Changing a minibinder against a DUF3168 domain protein, one round at a time

The target is a DUF3168 domain-containing protein from Kineococcus aurantiacus, and the sequence shown may be one domain of it. The binder is a minibinder of 94 residues. Each round makes one or two replacements in the best design so far, called the current lead, and asks how the altered design compares with it. All structures and binding outcomes here are computed, not measured, so experiments could disagree with them.

Target sequence: MHDLLLNTLRPYGSPAEVSLHLVPHTRLWVTAVIPHRPSAAPLSVGVESPSDATGTDVAFIITVAHSWLEVDGLDEPLTWLRQLAEAVFAGHLQETGFTKASAVRIHTVAGLVEGGAWQLPLVRRLLPHRRFTAYADTAPAGTPSPR

Starting design: SNLNFFLEDVPPEEKPAVIKTMKRLRDSGNPSDPKDQRALLQLAHRYMDGAVDEYDVDEMSDDEIAELAKDPRIKRVILIILHDIVVNLAKLAQ

Structure prediction before any mutation:
Amino acid sequence: MHDLLLNTLRPYGSPAEVSLHLVPHTRLWVTAVIPHRPSAAPLSVGVESPSDATGTDVAFIITVAHSWLEVDGLDEPLTWLRQLAEAVFAGHLQETGFTKASAVRIHTVAGLVEGGAWQLPLVRRLLPHRRFTAYADTAPAGTPSPR
Amino acid sequence: SNLNFFLEDVPPEEKPAVIKTMKRLRDSGNPSDPKDQRALLQLAHRYMDGAVDEYDVDEMSDDEIAELAKDPRIKRVILIILHDIVVNLAKLAQ
Repeated sequence: MHDLLLNTLRPYGSPAEVSLHLVPHTRLWVTAVIPHRPSAAPLSVGVESPSDATGTDVAFIITVAHSWLEVDGLDEPLTWLRQLAEAVFAGHLQETGFTKASAVRIHTVAGLVEGGAWQLPLVRRLLPHRRFTAYADTAPAGTPSPR
Repeated sequence: SNLNFFLEDVPPEEKPAVIKTMKRLRDSGNPSDPKDQRALLQLAHRYMDGAVDEYDVDEMSDDEIAELAKDPRIKRVILIILHDIVVNLAKLAQ
């Protein structure tokens, strides 16, 4: 988890503070990626290690900006997470609503990921909209561009 | 609604005490100990809209807290708060 996020950040130089913490008396590992730019979206990923060591049911607890996502039952959880992180670090996302009821839309290479509070589409048009920058201005060659 | 704890939603006069509690819970909190379950659920009750509004956590005994913490929904709230404590303290350190 932590190494995956560090490797995904590497093309941006040192654009963020990355921390890893084991929550005491639990199996919950939390990686927080806090960008140096206040205009970029923070990412945190919580993973509960499996109790039986088979490791087949990976579940993620994720925060992007102010929005919460829970995801489980993925066929390729590490690939999915890398694609999500790439989109967040590139700034390919929007968030709508006030912080306690925000929703996020993240445009990954594999498709749109939505998280946070449920919002009626017509109501969403009237809510505050937030856009985010990439973690760094100078992206390496071949940086994914929004279409 | 989001079941998230945000430090920026804590009133400024309450922040020093809340941060001290968050640091203790991050470093040594035990979500199976009723004393720490109470501290986590008090944060949820006070600062997370809709998480545990139906429970008067301050008036509950340790046995009642421990019984409440057996509920899978309450276990999930505790896990979310612990995750958010880590994230908020990471943001604060930067």

The starting design sits across a face of the target made of strands and the loops beside them. Its last helix supplies much of the contact. L79, H83 and V86 on the binder lie against target residues such as L28, V30 and I61, while the binder's R76 forms a salt bridge with the target's E70. Further along that helix, K91 rests on I34 and P42, and Q94, just past it, reaches E17, I34 and P35. The binder's N-terminal stretch lies along target loops instead: N2 bonds with H66, S102 and A117, F6 rests on H66, and D9 lies against K100. Another binder loop, holding G29, N30 and P31, meets target residues H25 and T26, and the binder's D49 pairs its negative charge with K100.

The first round makes two replacements, L25V in the first helix and V87M in the last. It seems that the L25V and V87M variant is predicted to bind the target less strongly than the current lead, so neither is kept. L25 hardly meets the target's P24, and V25 does no more. V87 touches only S44, whereas M87 spreads over I34, P42, L43 and S44. The binder's N2 loses its backbone pairing with K100, but the contacts do not settle why the prediction falls, and the two replacements cannot be told apart.

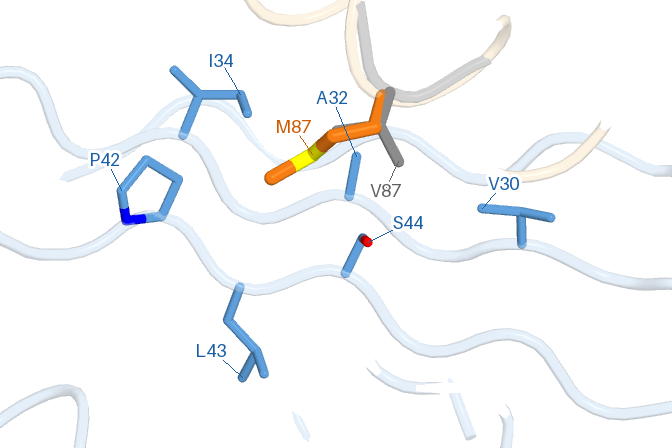
V87M on the binder, with target residues V30, A32, I34, P42, L43 and S44; the old side chain is gray, the new one orange and the target blue. The close-ups each come from a single predicted structure, whose polar contacts are dashed; only those that persist from model to model count as bonds in the text.

The next round tries F6Y, in the N-terminal loop. The F6Y variant shows unchanged predicted binding to the target, and the current lead stays as it is. F6 lies against the target's H66. Y6 keeps that contact, adds T99 and K100, and hydrogen-bonds to the backbone of H66 and T99. Tyrosine is phenylalanine with a polar hydroxyl, which probably accounts for the new bonds. They bring no predicted gain, and the contacts do not show why.

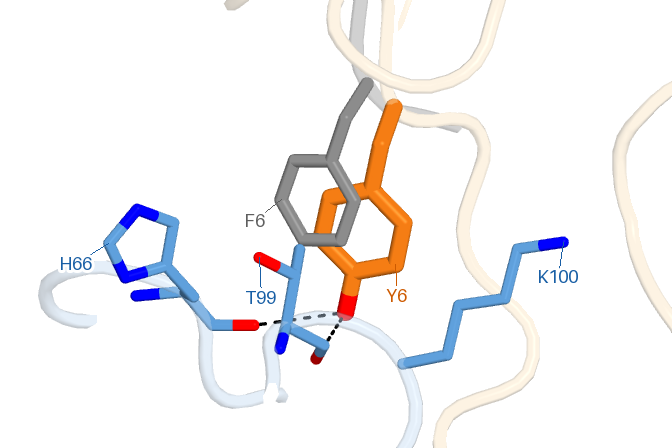
F6Y on the binder, beside target residues H66, T99 and K100.

N4G comes next, two positions earlier in the same loop. Predicted binding with N4G holds, and the replacement is not carried forward. N4 rests on the target's W68, and glycine, with no side chain, hardly meets it. Nearby, the binder's N2 trades bonds with K100, S102 and A117 for one to the backbone of W68. Since losing the side chain costs nothing in the prediction, N4 is probably contributing little in this version of the design.

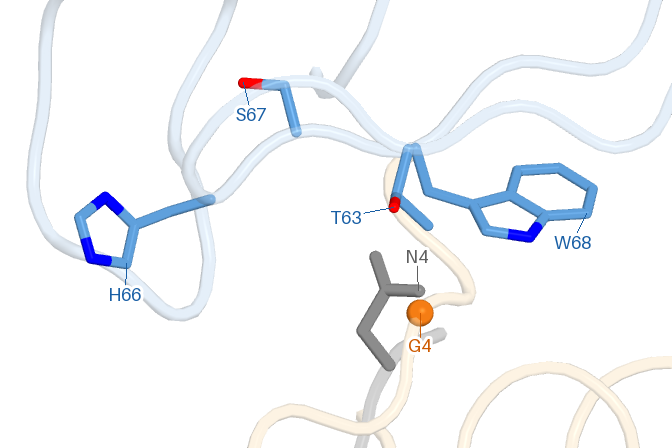
N4G on the binder, near target residues T63, H66, S67 and W68.

Attention moves to the middle of the last helix, with H83F. Given H83F, the model would expect binding that is improved, and F83 becomes part of the current lead. H83 touches the target's V30 and I61 and hydrogen-bonds to S44. F83 gives up that bond but lies against V30, S44, V45, G46, I61 and I62. This patch of strands is largely nonpolar, so a nonpolar aromatic ring likely suits it better than the more polar histidine.

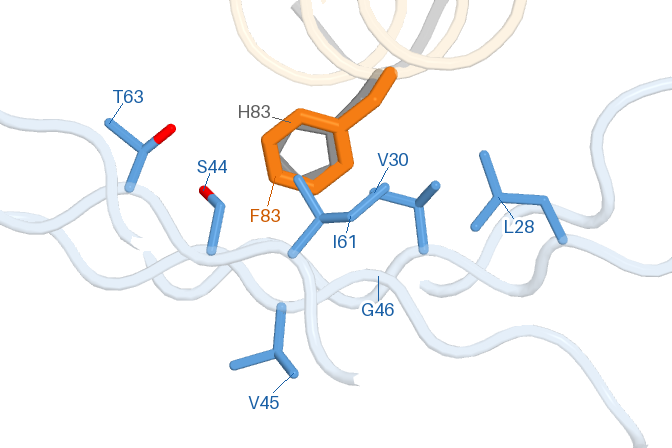
H83F on the binder, against target residues L28, V30, S44, V45, G46, I61 and T63.

The same position is tested again with F83Y. Introduced into the binder, F83Y gives a predicted affinity that is compromised, so F83 stays. Y83 still touches V30, S44 and I61 and gains hydrogen bonds to S44 and to the backbone of I61, but it leaves V45, G46 and I62. Only a hydroxyl separates the two side chains, so the likely reason is that this added polarity is unwelcome among nonpolar neighbors, even when it finds bonding partners. The binder's R26 also loses its contact with H21.

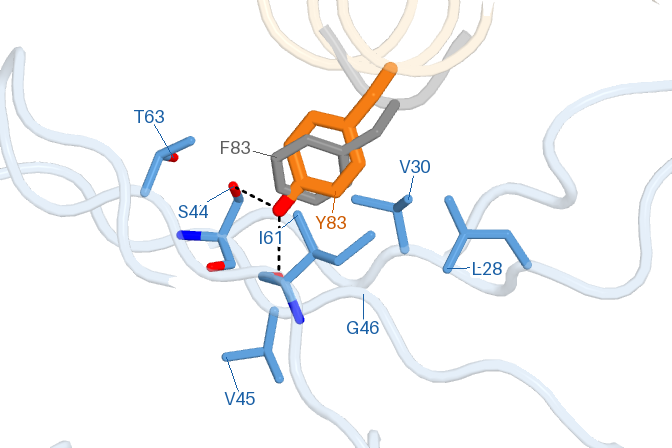
F83Y on the binder, against target residues L28, V30, S44, V45, G46, I61 and T63.

F83L keeps the position nonpolar but removes the ring. It seems that the F83L variant is predicted to bind the target less strongly than the current lead, and F83 remains. L83 touches only V30 and I61, losing S44, V45, G46 and I62. Leucine is smaller than phenylalanine and not aromatic, so it probably covers too little of the strands.

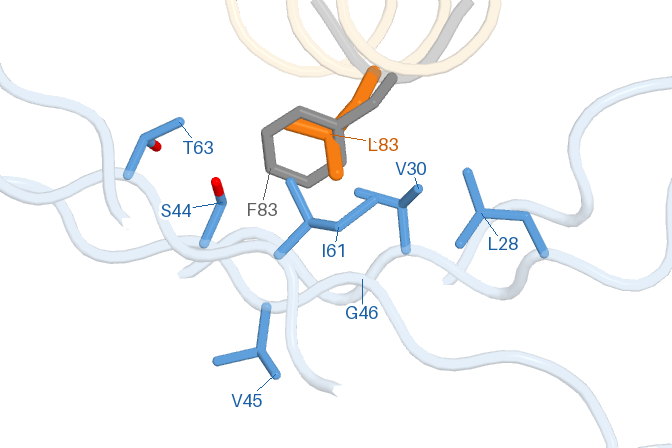
F83L on the binder, against target residues L28, V30, S44, V45, G46, I61 and T63.

P31D falls in the binder loop that follows the first helix. The P31D variant shows reduced predicted binding to the target, and P31 is retained. Both P31 and D31 touch the target's T26, and no other contact changes. The contacts therefore leave the result unexplained. Swapping a nonpolar side chain for a negatively charged one may matter, but nothing here shows how.

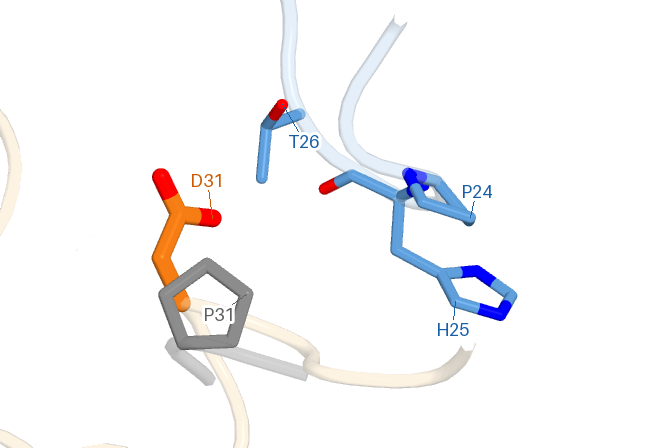
P31D on the binder, near target residues P24, H25 and T26.

Two replacements then arrive together: F6N in the N-terminal loop and D84G in the last helix. Predicted binding with F6N and D84G improves, and both enter the current lead. F6 has been lying against H66, T99 and K100. N6 keeps H66 and hydrogen-bonds to the backbone of H66 and T99, while the binder's N4 gains bonds to the backbone of W68 and T99. A small polar side chain plausibly suits these exposed backbone groups, though Y6 made similar bonds without a predicted gain. Position 84 has no steady target contact before or after, and no round separates the pair, so the credit stays shared.

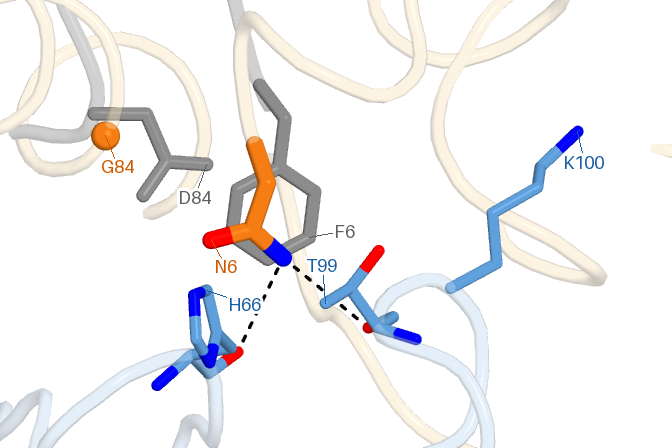
F6N and D84G on the binder, with target residues H66, T99 and K100.

K91S sits near the end of the last helix. Given K91S, the model would expect binding that is diminished, so K91 stays. K91 rests on the target's P42 and hydrogen-bonds to the backbone of A65. S91 does neither and only grazes I34. Serine is much shorter than lysine, which likely explains the lost reach. The binder's N4 also loses its bonds to W68 and T99.

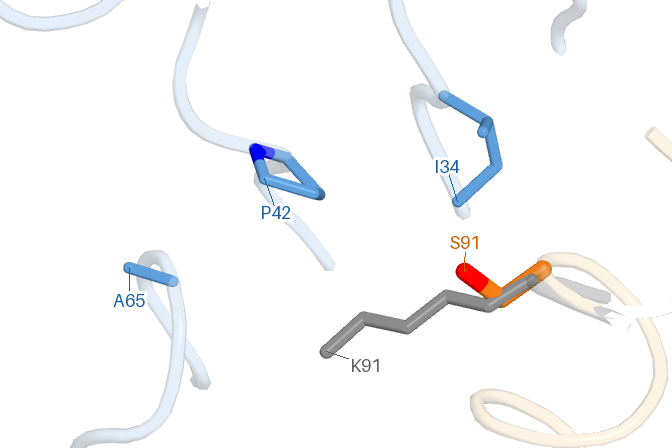
K91S on the binder, near target residues I34, P42 and A65.

The next pair is L82S, in the last helix, and Q94D, in the tail just beyond it. Introduced into the binder, L82S and Q94D give a predicted affinity that is compromised, and both are dropped. L82 rests on the target's V23, which S82 hardly reaches. Q94 touches E17 and I34 and hydrogen-bonds to the backbone of P35; D94 keeps I34 but loses that bond and sets a negative charge close to E17, also negative. Repulsion between like charges is a plausible cause, but the lost leucine could matter as much.

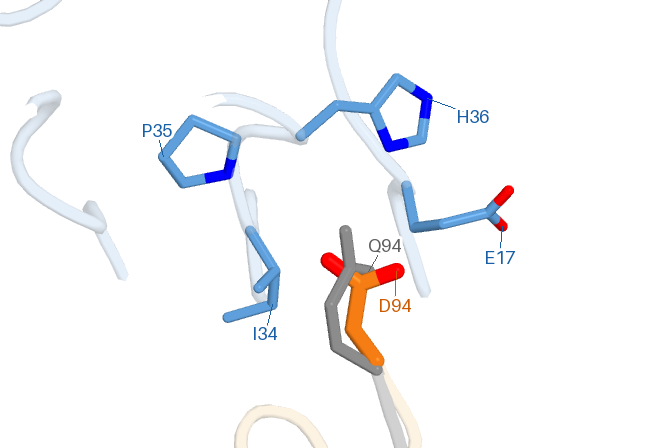
Q94D on the binder, near target residues E17, I34, P35 and H36.

D9Q returns to the N-terminal loop. It seems that the D9Q variant is predicted to bind the target less strongly than the current lead, and D9 is kept. D9 hydrogen-bonds to T99 and to the backbone of K100. Q9 still lies against K100 but makes neither bond. Glutamine has no charge, so the loss of a negative group beside a positive lysine is a likely reason. The binder's N4 lets go of W68, T99 and K100 as well.

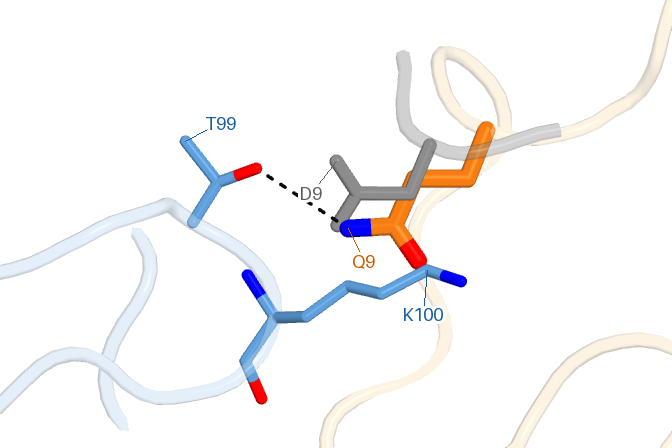
D9Q on the binder, beside target residues T99 and K100.

G29M and V86E are tried together, the first in the loop after the first helix and the second in the last helix. The G29M and V86E variant shows reduced predicted binding to the target, and neither is carried forward. G29 barely meets P24 and H25, while M29 forms a backbone bond to H25. V86 lies against H21 and V30; E86 keeps both, adds V23 and hydrogen-bonds to H21. Placing a charge beside valines is a likely drawback, but the effect cannot be assigned to either replacement.

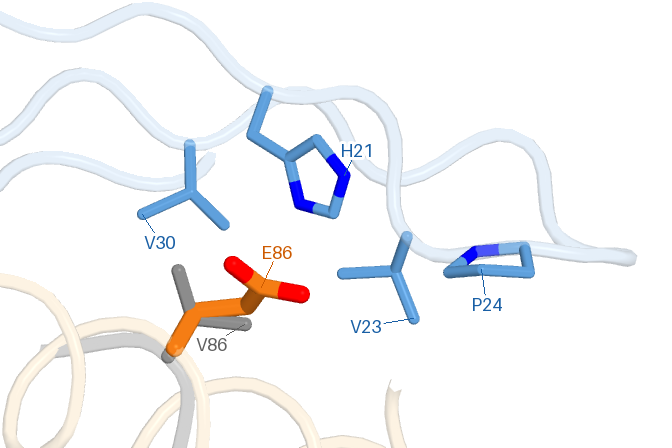
V86E on the binder, near target residues H21, V23, P24 and V30.

N6S is paired with H45Q, in the second helix. Predicted binding with N6S and H45Q worsens, so N6 and H45 remain. N6 has been bonding to the backbone of H66 and T99, and S6 makes no steady contact with the target, probably because serine is shorter. Position 45 touches nothing on the target in either form. That points toward position 6, without proving it.

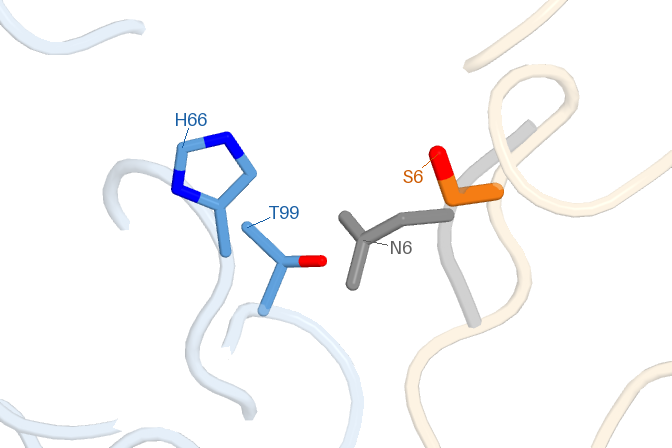
N6S on the binder, near target residues H66 and T99.

N4E is joined by S28T, at the end of the first helix. Given N4E and S28T, the model would expect binding that is diminished, and both are set aside. In the current lead N4 hydrogen-bonds to the backbone of H66, W68, T99 and S102. E4 only grazes H66, S67 and T99, and the binder's N6 loses H66 too. Glutamate is larger and charged, which may disturb this close arrangement. S28 and T28 both hardly touch P24 and H25, so position 28 offers no clear explanation.

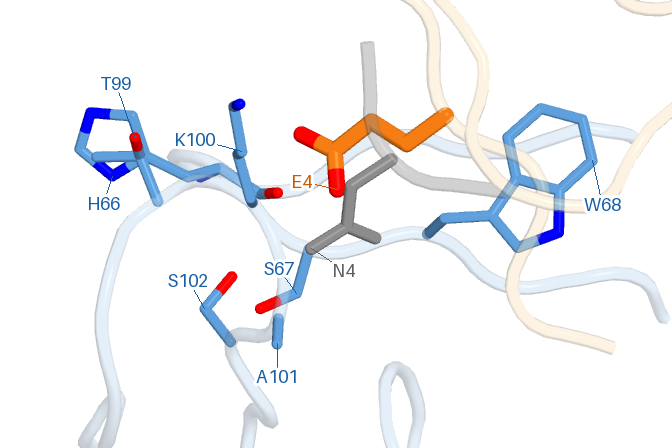
N4E on the binder, near target residues H66, S67, W68, T99, K100, A101 and S102.

D49Q and L79V come as another pair, one in a loop and one in the last helix. Introduced into the binder, D49Q and L79V give a predicted affinity that is conserved, and the current lead is left unchanged. D49 has a salt bridge with K100, which the uncharged Q49 cannot make. L79 rests on L28, E48 and I61, which the smaller V79 meets far less. These losses would suggest weaker binding, yet the prediction does not move, and the contacts do not say why.

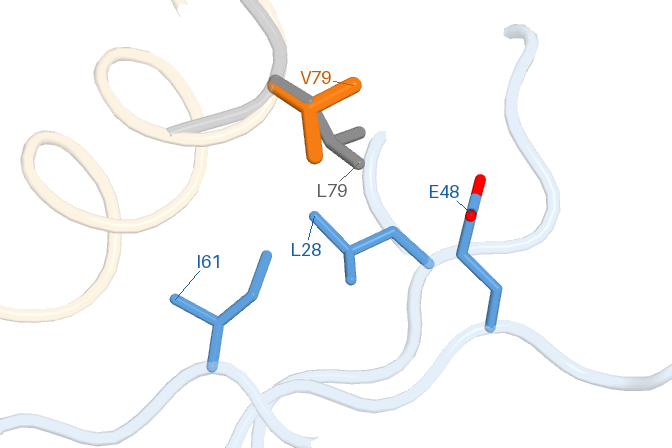
L79V on the binder, near target residues L28, E48 and I61.

The best design overall is the starting design with H83F, F6N and D84G. It is predicted to bind far more strongly than the start.

Final design: SNLNFNLEDVPPEEKPAVIKTMKRLRDSGNPSDPKDQRALLQLAHRYMDGAVDEYDVDEMSDDEIAELAKDPRIKRVILIILFGIVVNLAKLAQ

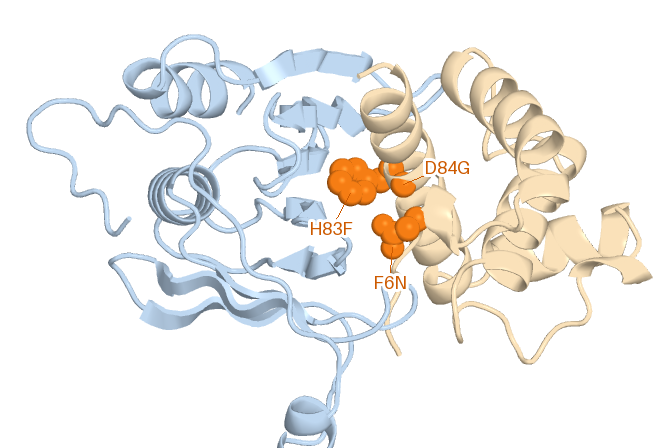
The whole final complex, with the target pale blue, the binder pale orange, and the side chains that differ from the start, at positions 6, 83 and 84, as orange spheres.

What the predictions favor is a binder that treats this target as two surfaces. Against the strands around V30, S44, V45, G46 and I61, position 83 wants a large, nonpolar aromatic side chain: phenylalanine is favored over histidine, tyrosine and leucine. Along the loops holding H66, T99 and K100, the favored design carries small polar asparagines at positions 4 and 6 and a negative charge at position 9. The case for N6 is shared with D84G, and N4 seems to matter only in some settings, since glycine is tolerated there in the starting design.

At the end of the last helix, K91 is worth keeping for its reach to P42 and A65. It also seems wise to avoid a negative charge near E17 or beside V23 and V30, and to keep L82 nonpolar, though those warnings come from paired replacements. P31 is best left alone, for reasons the contacts do not reveal. D49 and L79 appear more open to change, at least together. Across the rounds, extra contacts or hydrogen bonds alone do not guarantee a better prediction; the side chain also has to suit its surroundings.